Minibinder edits against an ArsR family regulator

A loop phenylalanine marks this site on the target, an ArsR family transcriptional regulator from Kribbella, offering both a surface to pack against and a backbone to hydrogen bond with. All structures and binding outcomes here are computed, and nothing has been measured.

Target sequence: MSKPAMIHVTYIETTPEKLWEALTSGAFTQLYWFGRRIESDWTVGSPVRFYDSADDSLTDSGEVLLYDEPKTLAYTFKNEFLEARADEAPGRVTFTIEPAGKNVVKLQVVHDEIAEDTVEGWRNGWAPILANLKTYLETNRTLEITFS

Starting binder, 74 residues: NHVPPFLLYKSFMINNVISELKKHLARVQKALAESGVQAEEKKAEIADLKRKLKIAYKARARTRAKIQEAKAAQ

Predicted complex (target, then binder):
Amino acid sequence: MSKPAMIHVTYIETTPEKLWEALTSGAFTQLYWFGRRIESDWTVGSPVRFYDSADDSLTDSGEVLLYDEPKTLAYTFKNEFLEARADEAPGRVTFTIEPAGKNVVKLQVVHDEIAEDTVEGWRNGWAPILANLKTYLETNRTLEITFS
Amino acid sequence: NHVPPFLLYKSFMINNVISELKKHLARVQKALAESGVQAEEKKAEIADLKRKLKIAYKARARTRAKIQEAKAAQ
Repeated sequence: MSKPAMIHVTYIETTPEKLWEALTSGAFTQLYWFGRRIESDWTVGSPVRFYDSADDSLTDSGEVLLYDEPKTLAYTFKNEFLEARADEAPGRVTFTIEPAGKNVVKLQVVHDEIAEDTVEGWRNGWAPILANLKTYLETNRTLEITFS
Repeated sequence: NHVPPFLLYKSFMINNVISELKKHLARVQKALAESGVQAEEKKAEIADLKRKLKIAYKARARTRAKIQEAKAAQ
């Protein structure tokens, strides 16, 4: 029996260092993460918090698990805006970055320690964020997504 | 003004939660119809899922209202 996880793999025309900055700097996350600004001291055990740039409300929270720049970033992750899921325990998000050619990186995102019945919802939530990240790093633009 | 990006994303995620809860509820309701021994646990799960759906529908209504207000603001 496999443990539930959302897994996303993509290739991005960028450097490991630029991708690391895009994942760890709120100045960048607010552009592709639908207005959410990440904040952390980036030491193991320190908080990770996301804020909506429009009103500074807390949208997501967690704790740094691993900060191995520019290879592996991991933190716990709980959304704070889905009232129907308010009692869910935080999951774990792991970003793995590998060089994959000249000016190309392979990005793997694993979101695990989540309930089986939430995996599809997390996949649907990650898909536009990660598409936006790739588009931003390759073009300096974000997608104009119409959600259905 | 444009609608804040997070408000649109939140509305999308609330719809995903509603879809997920409805699918989960349907599965448990089917299992209850087929189960004799575990009926009380399944009834409790159904009640909890219905409670979460009610919460999600209310959140969707509030979020949709905020989106309309943002659109009307220019």

That phenylalanine is target Phe34, which meets binder Pro5, Phe6 and Tyr9 at the start of helix 1. This helix continues past target Phe81, Asn124 and Arg85, while helix 2 lies against target Glu83 and Ala84. Every edit is made on the binder, starting from the parent sequence, meaning the best design so far.

Design 1. Val17→Asp replaces a helix 1 valine resting on target Leu82 and Arg85. The variant is predicted to be neither stronger nor weaker than the parent sequence, which stays. Asp17 forms a salt bridge with Arg85 but leaves Leu82, so charge pairing may simply offset lost hydrophobic packing.

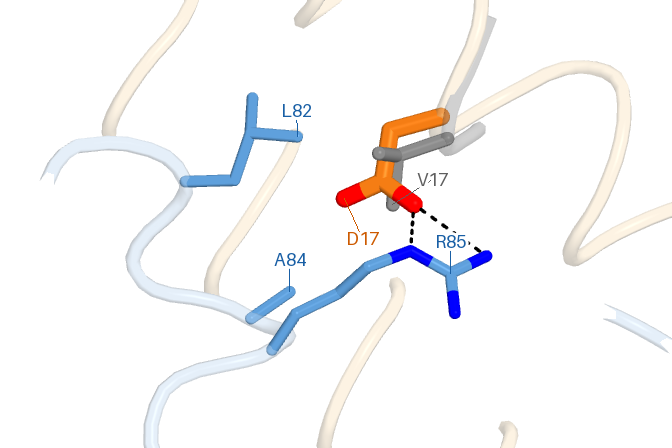
Val17→Asp beside target Leu82, Ala84 and Arg85, with the old side chain gray, the new one orange and target residues blue. Dashes in these pictures mark polar contacts in a single prediction; a bond that most other predictions lack is treated as absent in the text.

Design 2. Phe6→Tyr and Leu8→Ala alter helix 1, where Phe6 sits against target Arg36, Asp52, Thr59 and Phe81, and Leu8 against target Phe147. This binder is expected to bind less avidly and is set aside. Tyr6 keeps the ring's contacts, but Ala8 hardly reaches Phe147, and binder Pro4 leaves target Ala54. Lost packing or the cost of burying a hydroxyl could be responsible.

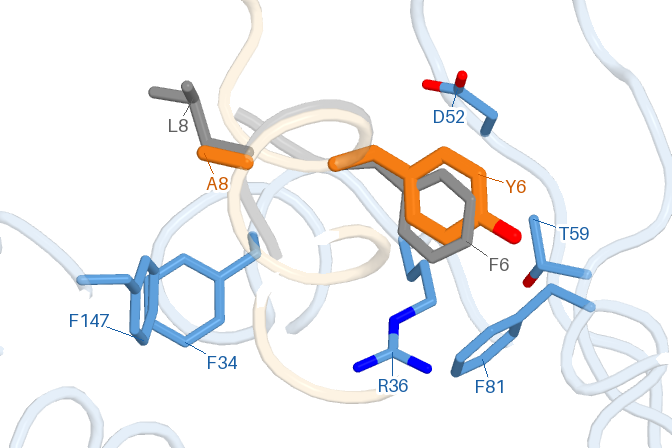
Phe6→Tyr and Leu8→Ala with target Phe34, Arg36, Asp52, Thr59, Phe81 and Phe147.

Design 3. Pro4→Ile changes a loop residue touching target Ala54, and Phe12→Asn a helix 1 ring lying on target Asn124 and Phe147. The complex is predicted to be far looser, and both edits are dropped. No reliable pose emerges. Losing proline's rigidity or the ring's surface may matter, but the effects cannot be separated.

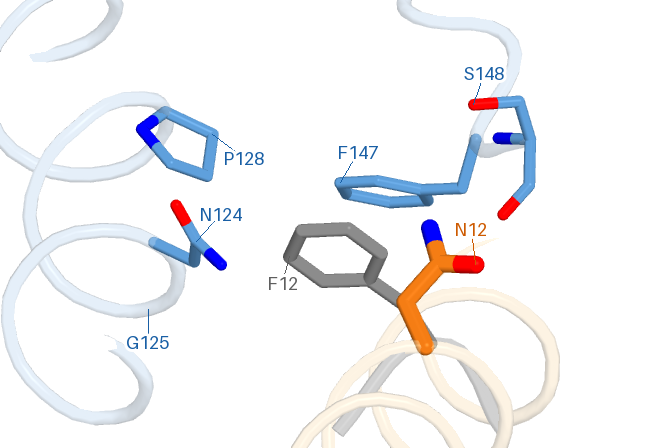
Phe12→Asn overlaid on the parent's pose, near target Asn124, Pro128 and Phe147.

Design 4. Leu21→Phe enlarges a helix 1 residue that grazes target Ala84. The predicted change in binding is negligible, so leucine stays. Phe21 settles against target Ala84 and Arg85, while binder Asn16 loses its hydrogen bond to target Asn124. Extra packing here seems to bring no net benefit.

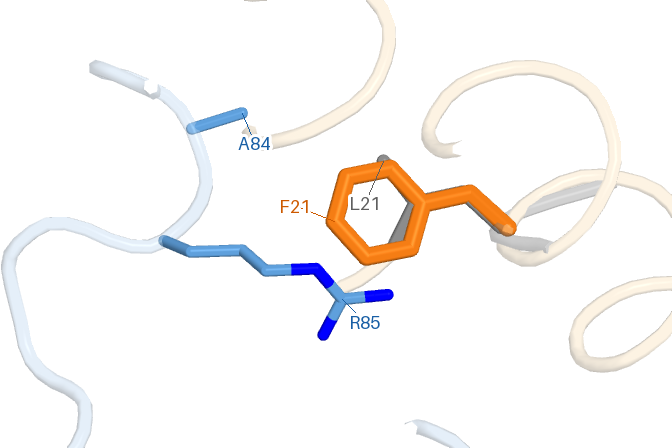
Leu21→Phe beside target Ala84 and Arg85.

Design 5. Glu20→His replaces the helix 1 acid that pairs with target Arg85. Computed affinity roughly matches the parent sequence, which is retained. His20 lies against target Asp117 and hydrogen bonds to its backbone, perhaps compensating for the salt bridge and for contacts lost by binder Tyr9, Phe12 and Asn16.

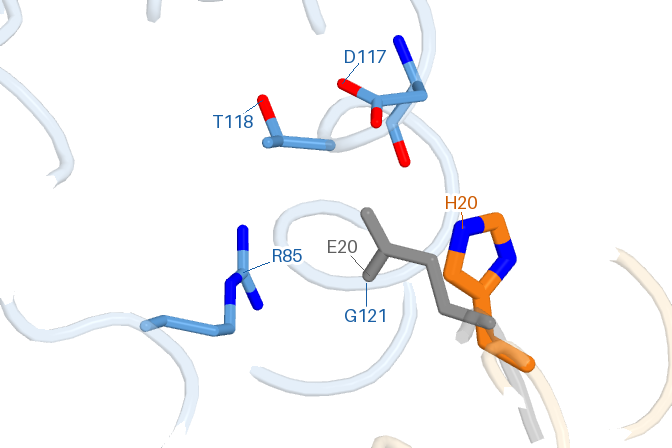
Glu20→His among target Arg85, Asp117, Thr118 and Gly121.

Design 6. Leu21→Trp, at the fringe of target Ala84, accompanies Ile55→Lys in helix 2, where isoleucine covers target Glu83 and Ala84. The pair is predicted to leave the binder less able to bind and is discarded. Trp21 meets Ala84, but Lys55 finds no stable partner despite the nearby acid, and binder Val17 leaves target Leu82. Either the bulky ring or the new charge might unsettle this patch.

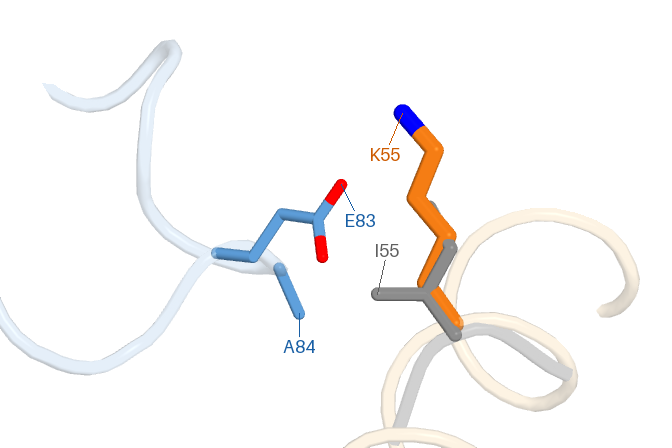
Ile55→Lys beside target Glu83 and Ala84.

Design 7. Tyr9→Ile and Phe12→Leu exchange helix 1 rings for aliphatic groups. Tyr9 nestles among target Phe34, Arg36, Phe81, Gly125, Ile129 and Phe147 and hydrogen bonds to the Gly125 backbone, while Phe12 covers target Asn124 and Phe147. The variant is modelled as a far weaker binder and is dropped. It has no dependable pose. Isoleucine lacks tyrosine's reach and hydroxyl, a plausible cause, although Leu12 may contribute.

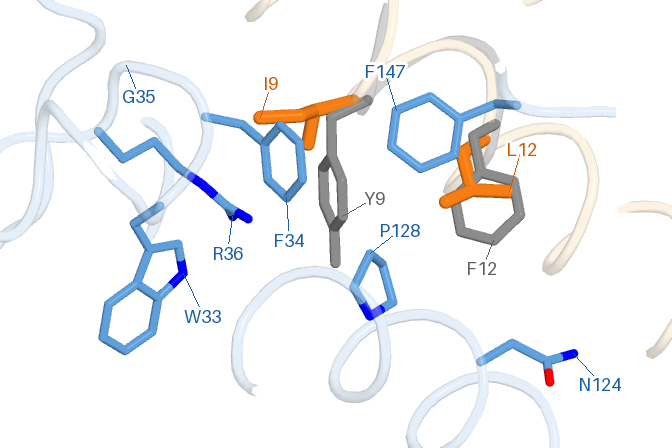
Tyr9→Ile and Phe12→Leu overlaid on the parent's pose, near target Phe34, Arg36, Asn124 and Phe147.

Design 8. Lys23→Glu and His24→Arg lie farther along helix 1, where Lys23 has no lasting contact and His24 hydrogen bonds to target Asp117. This binder is expected to bind about as avidly as the parent sequence, which stands. Arg24 forms a salt bridge with Asp117, and Glu23 stays free. Trading one polar interaction for another apparently gains little.

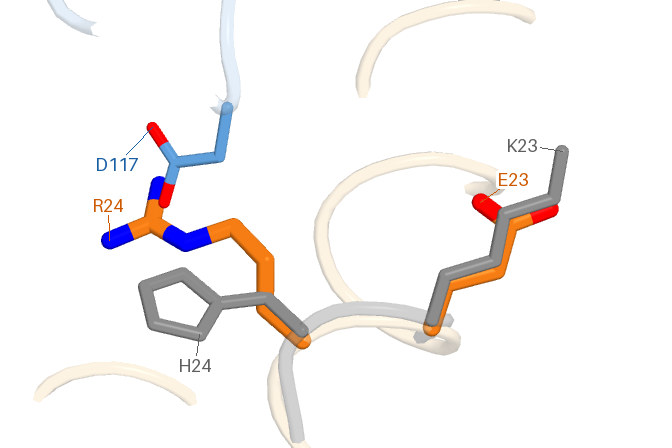
His24→Arg and Lys23→Glu with target Asp117.

Design 9. Phe12→Tyr adds a hydroxyl to the ring on target Asn124 and Phe147, and Lys52→Ser shortens a helix 2 residue skimming target Ala84 and Asp87. The modelled complex is about as tight as before, and neither edit is kept. Tyr12 preserves the packing and hydrogen bonds to the Asn124 backbone, while binder Asn16 loses its bond to that residue, possibly an even exchange.

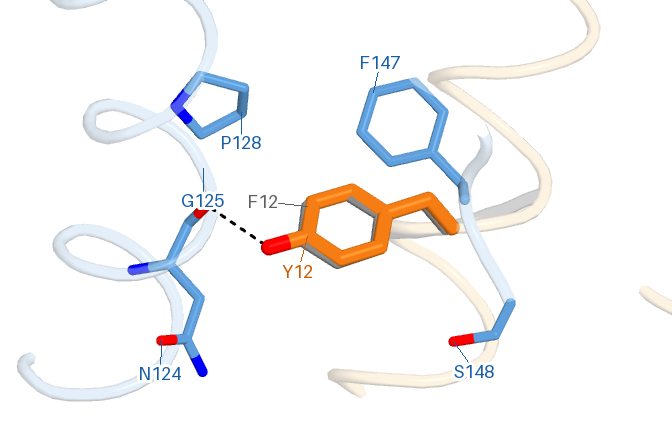
Phe12→Tyr near target Asn124, Pro128 and Phe147.

Design 10. Glu20→Asp shortens the partner of target Arg85, and Glu40→Asp shortens a helix 2 residue with no regular target contact. The predicted change in binding is an increase, and this becomes the parent sequence. Asp20 keeps the salt bridge and adds a hydrogen bond to the backbone of target Gly121, despite approaching the like charge of target Glu120. The shorter acid may fit better, though Asp40, still unengaged, could help indirectly.

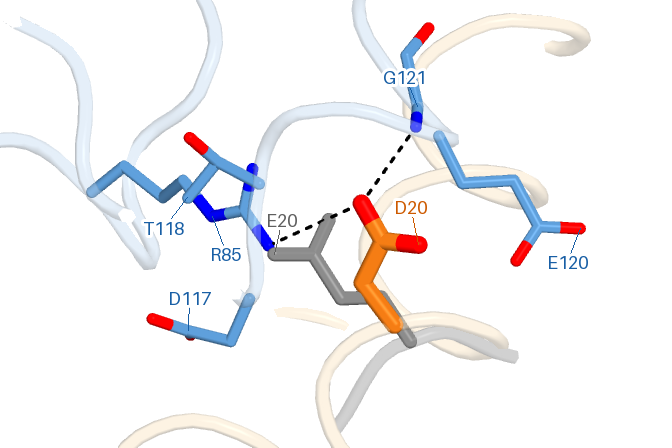
Glu20→Asp among target Arg85, Asp117, Glu120 and Gly121.

Design 11. Phe12→Lys and Val17→Ala replace the ring on target Asn124 and Phe147 and the valine on target Leu82 and Arg85. Predicted affinity is about level, so the parent sequence stays. Lys12 still leans on Phe147, Ala17 scarcely reaches Arg85, and binder Asp20 loses its salt bridge. New contacts from binder Asn16 to target Gly121, and from Asp20 to target Asp117, may compensate.

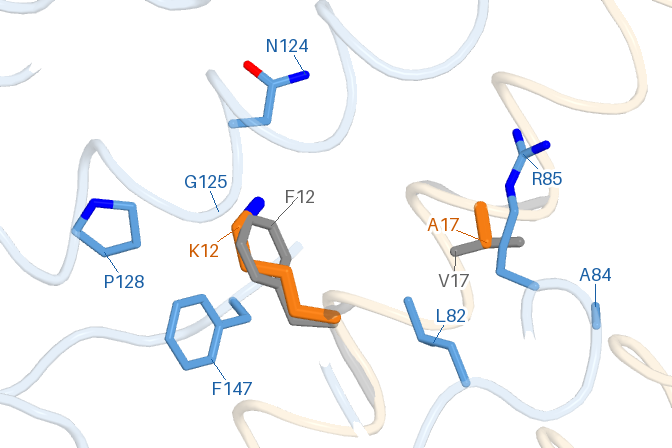
Phe12→Lys and Val17→Ala with target Leu82, Arg85, Asn124 and Phe147.

Design 12. Gly36→Pro changes a residue in the loop between the helices that makes no persistent target contact. The edit is predicted to leave the binder far better able to bind, and it joins the parent sequence. Pro36 also stays off the target, so contacts do not explain the gain. Proline restricts the backbone and may help hold the helices in their binding arrangement.

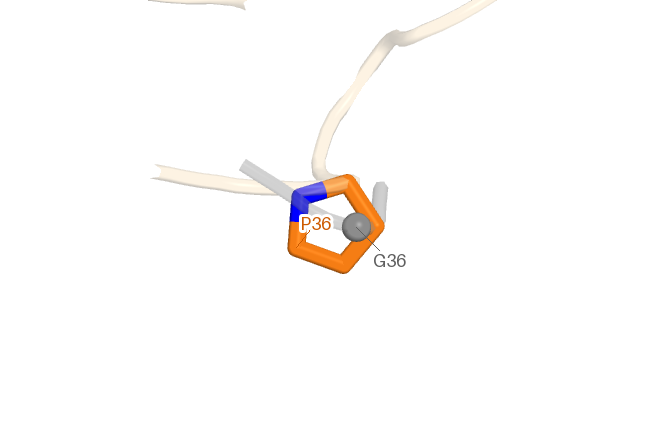
Gly36→Pro, with no target residue close enough to draw.

Design 13. Ala59→Ser adds a hydroxyl at a helix 2 position without a settled target partner. The variant is computed to be neither stronger nor weaker and is not adopted. Ser59 hydrogen bonds to target Glu83, which may only repay the cost of displacing water.

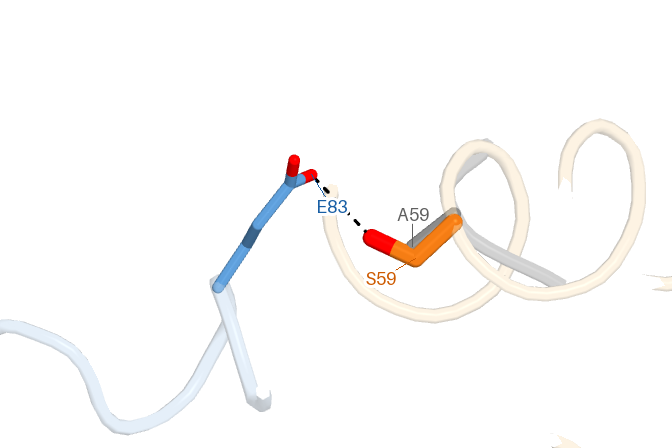
Ala59→Ser beside target Glu83.

Design 14. Phe12→Val and Asn16→Thr replace the ring on target Asn124 and Phe147 and the amide bonded to Asn124. This binder is expected to bind less avidly and is set aside. Val12 keeps only Phe147, Thr16 just brushes target Gly121, and binder Asp20 loses its bond to Gly121. Earlier designs shed the Asn16 bond without penalty, so reduced packing or the poor helix propensity of these β-branched residues seems a likelier cause.

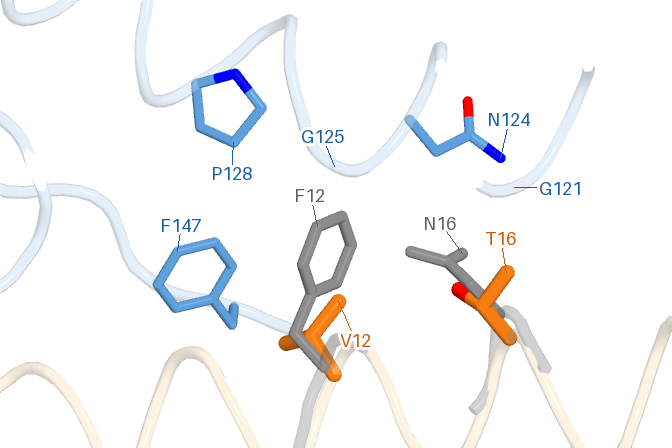
Phe12→Val and Asn16→Thr with target Gly121, Asn124 and Phe147.

Design 15. Ile55→Ala trims the helix 2 side chain on target Glu83 and Ala84. The complex is predicted to be about equally tight, and isoleucine stays. Ala55 still touches Glu83, although binder Arg62 loses its salt bridge there. Fresh packing elsewhere, including binder Ile14 on target Leu82, may balance the losses.

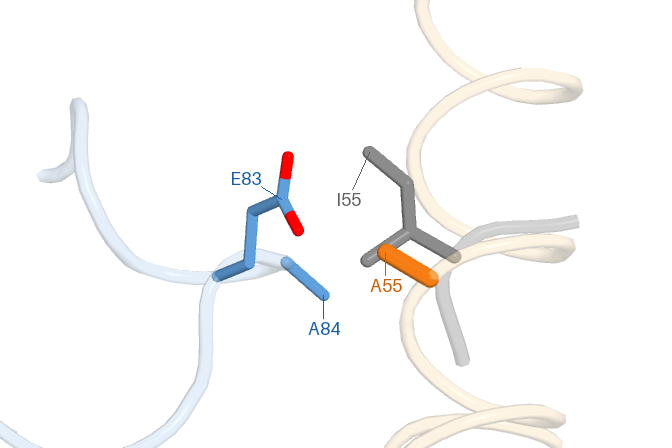
Ile55→Ala beside target Glu83 and Ala84.

Design 16. Leu8→Pro changes a helix 1 residue that now only grazes target Phe147, and Lys58→Glu reverses an unengaged charge in helix 2. Essentially no change in binding is predicted, and the parent sequence stands. Pro8 likewise grazes Phe147, and Glu58 remains free. Proline is perhaps tolerated because it sits near the start of the helix.

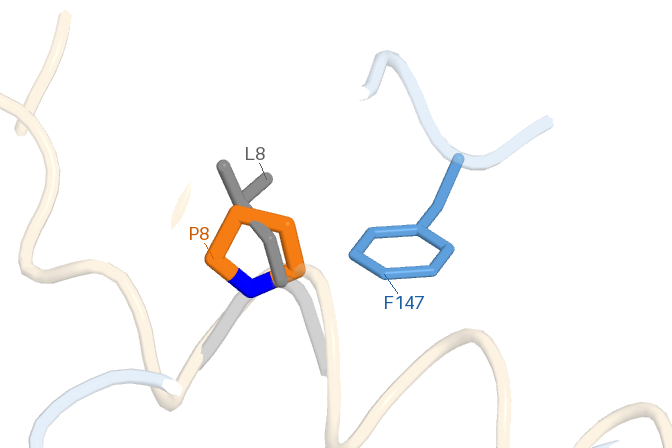
Leu8→Pro beside target Phe147.

Design 17. Pro5→Val replaces the residue that opens helix 1 against target Phe34. Modelled affinity roughly matches the parent sequence, so proline stays. Val5 makes the same contact, suggesting that either small nonpolar group can serve.

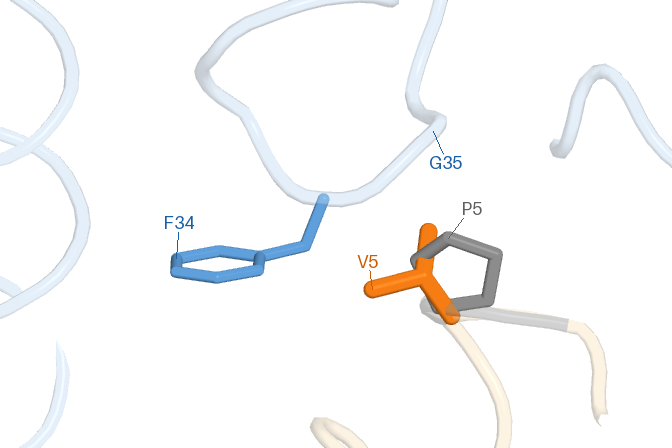
Pro5→Val beside target Phe34 and Gly35.

The best overall is design 12, which carries Glu20→Asp, Gly36→Pro and Glu40→Asp and is predicted to bind far better than the start.

Final binder: NHVPPFLLYKSFMINNVISDLKKHLARVQKALAESPVQADEKKAEIADLKRKLKIAYKARARTRAKIQEAKAAQ

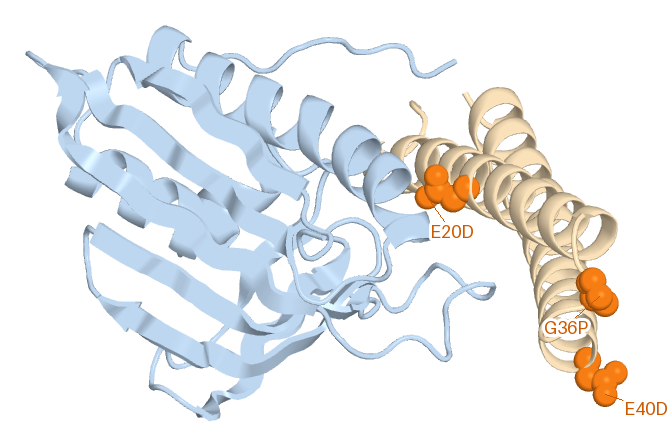
The whole final complex, with the target pale blue, the binder pale orange and side chains that differ from the start as orange spheres.

In the confidently modelled final complex, helix 1 carries most of the interface. The predictions favor keeping aromatic Phe6 and Tyr9 around target Phe34 and Arg36, with Pro4 and a small nonpolar residue at position 5 leading in, although positions 4, 6 and 9 are only edited alongside others. Binder Lys10 and Met13 rest on target Phe81 and remain untested. Position 12 appears to accept a ring or a long lysine against target Phe147.

Farther along, the predictions favor Asp20, introduced together with Asp40. In the final model it bonds to the backbone of target Gly121 without the Arg85 salt bridge, while binder Lys23, Lys52 and Arg62 pair with target Glu120, Asp87 and Glu83, respectively. Adding polar partners at binder positions 17, 24 or 59 brings no predicted gain, whereas proline at loop position 36 brings a large one. The predictions disfavor the paired edits that strip rings from helix 1 for shorter side chains, as well as Tyr6 with Ala8 and Trp21 with Lys55.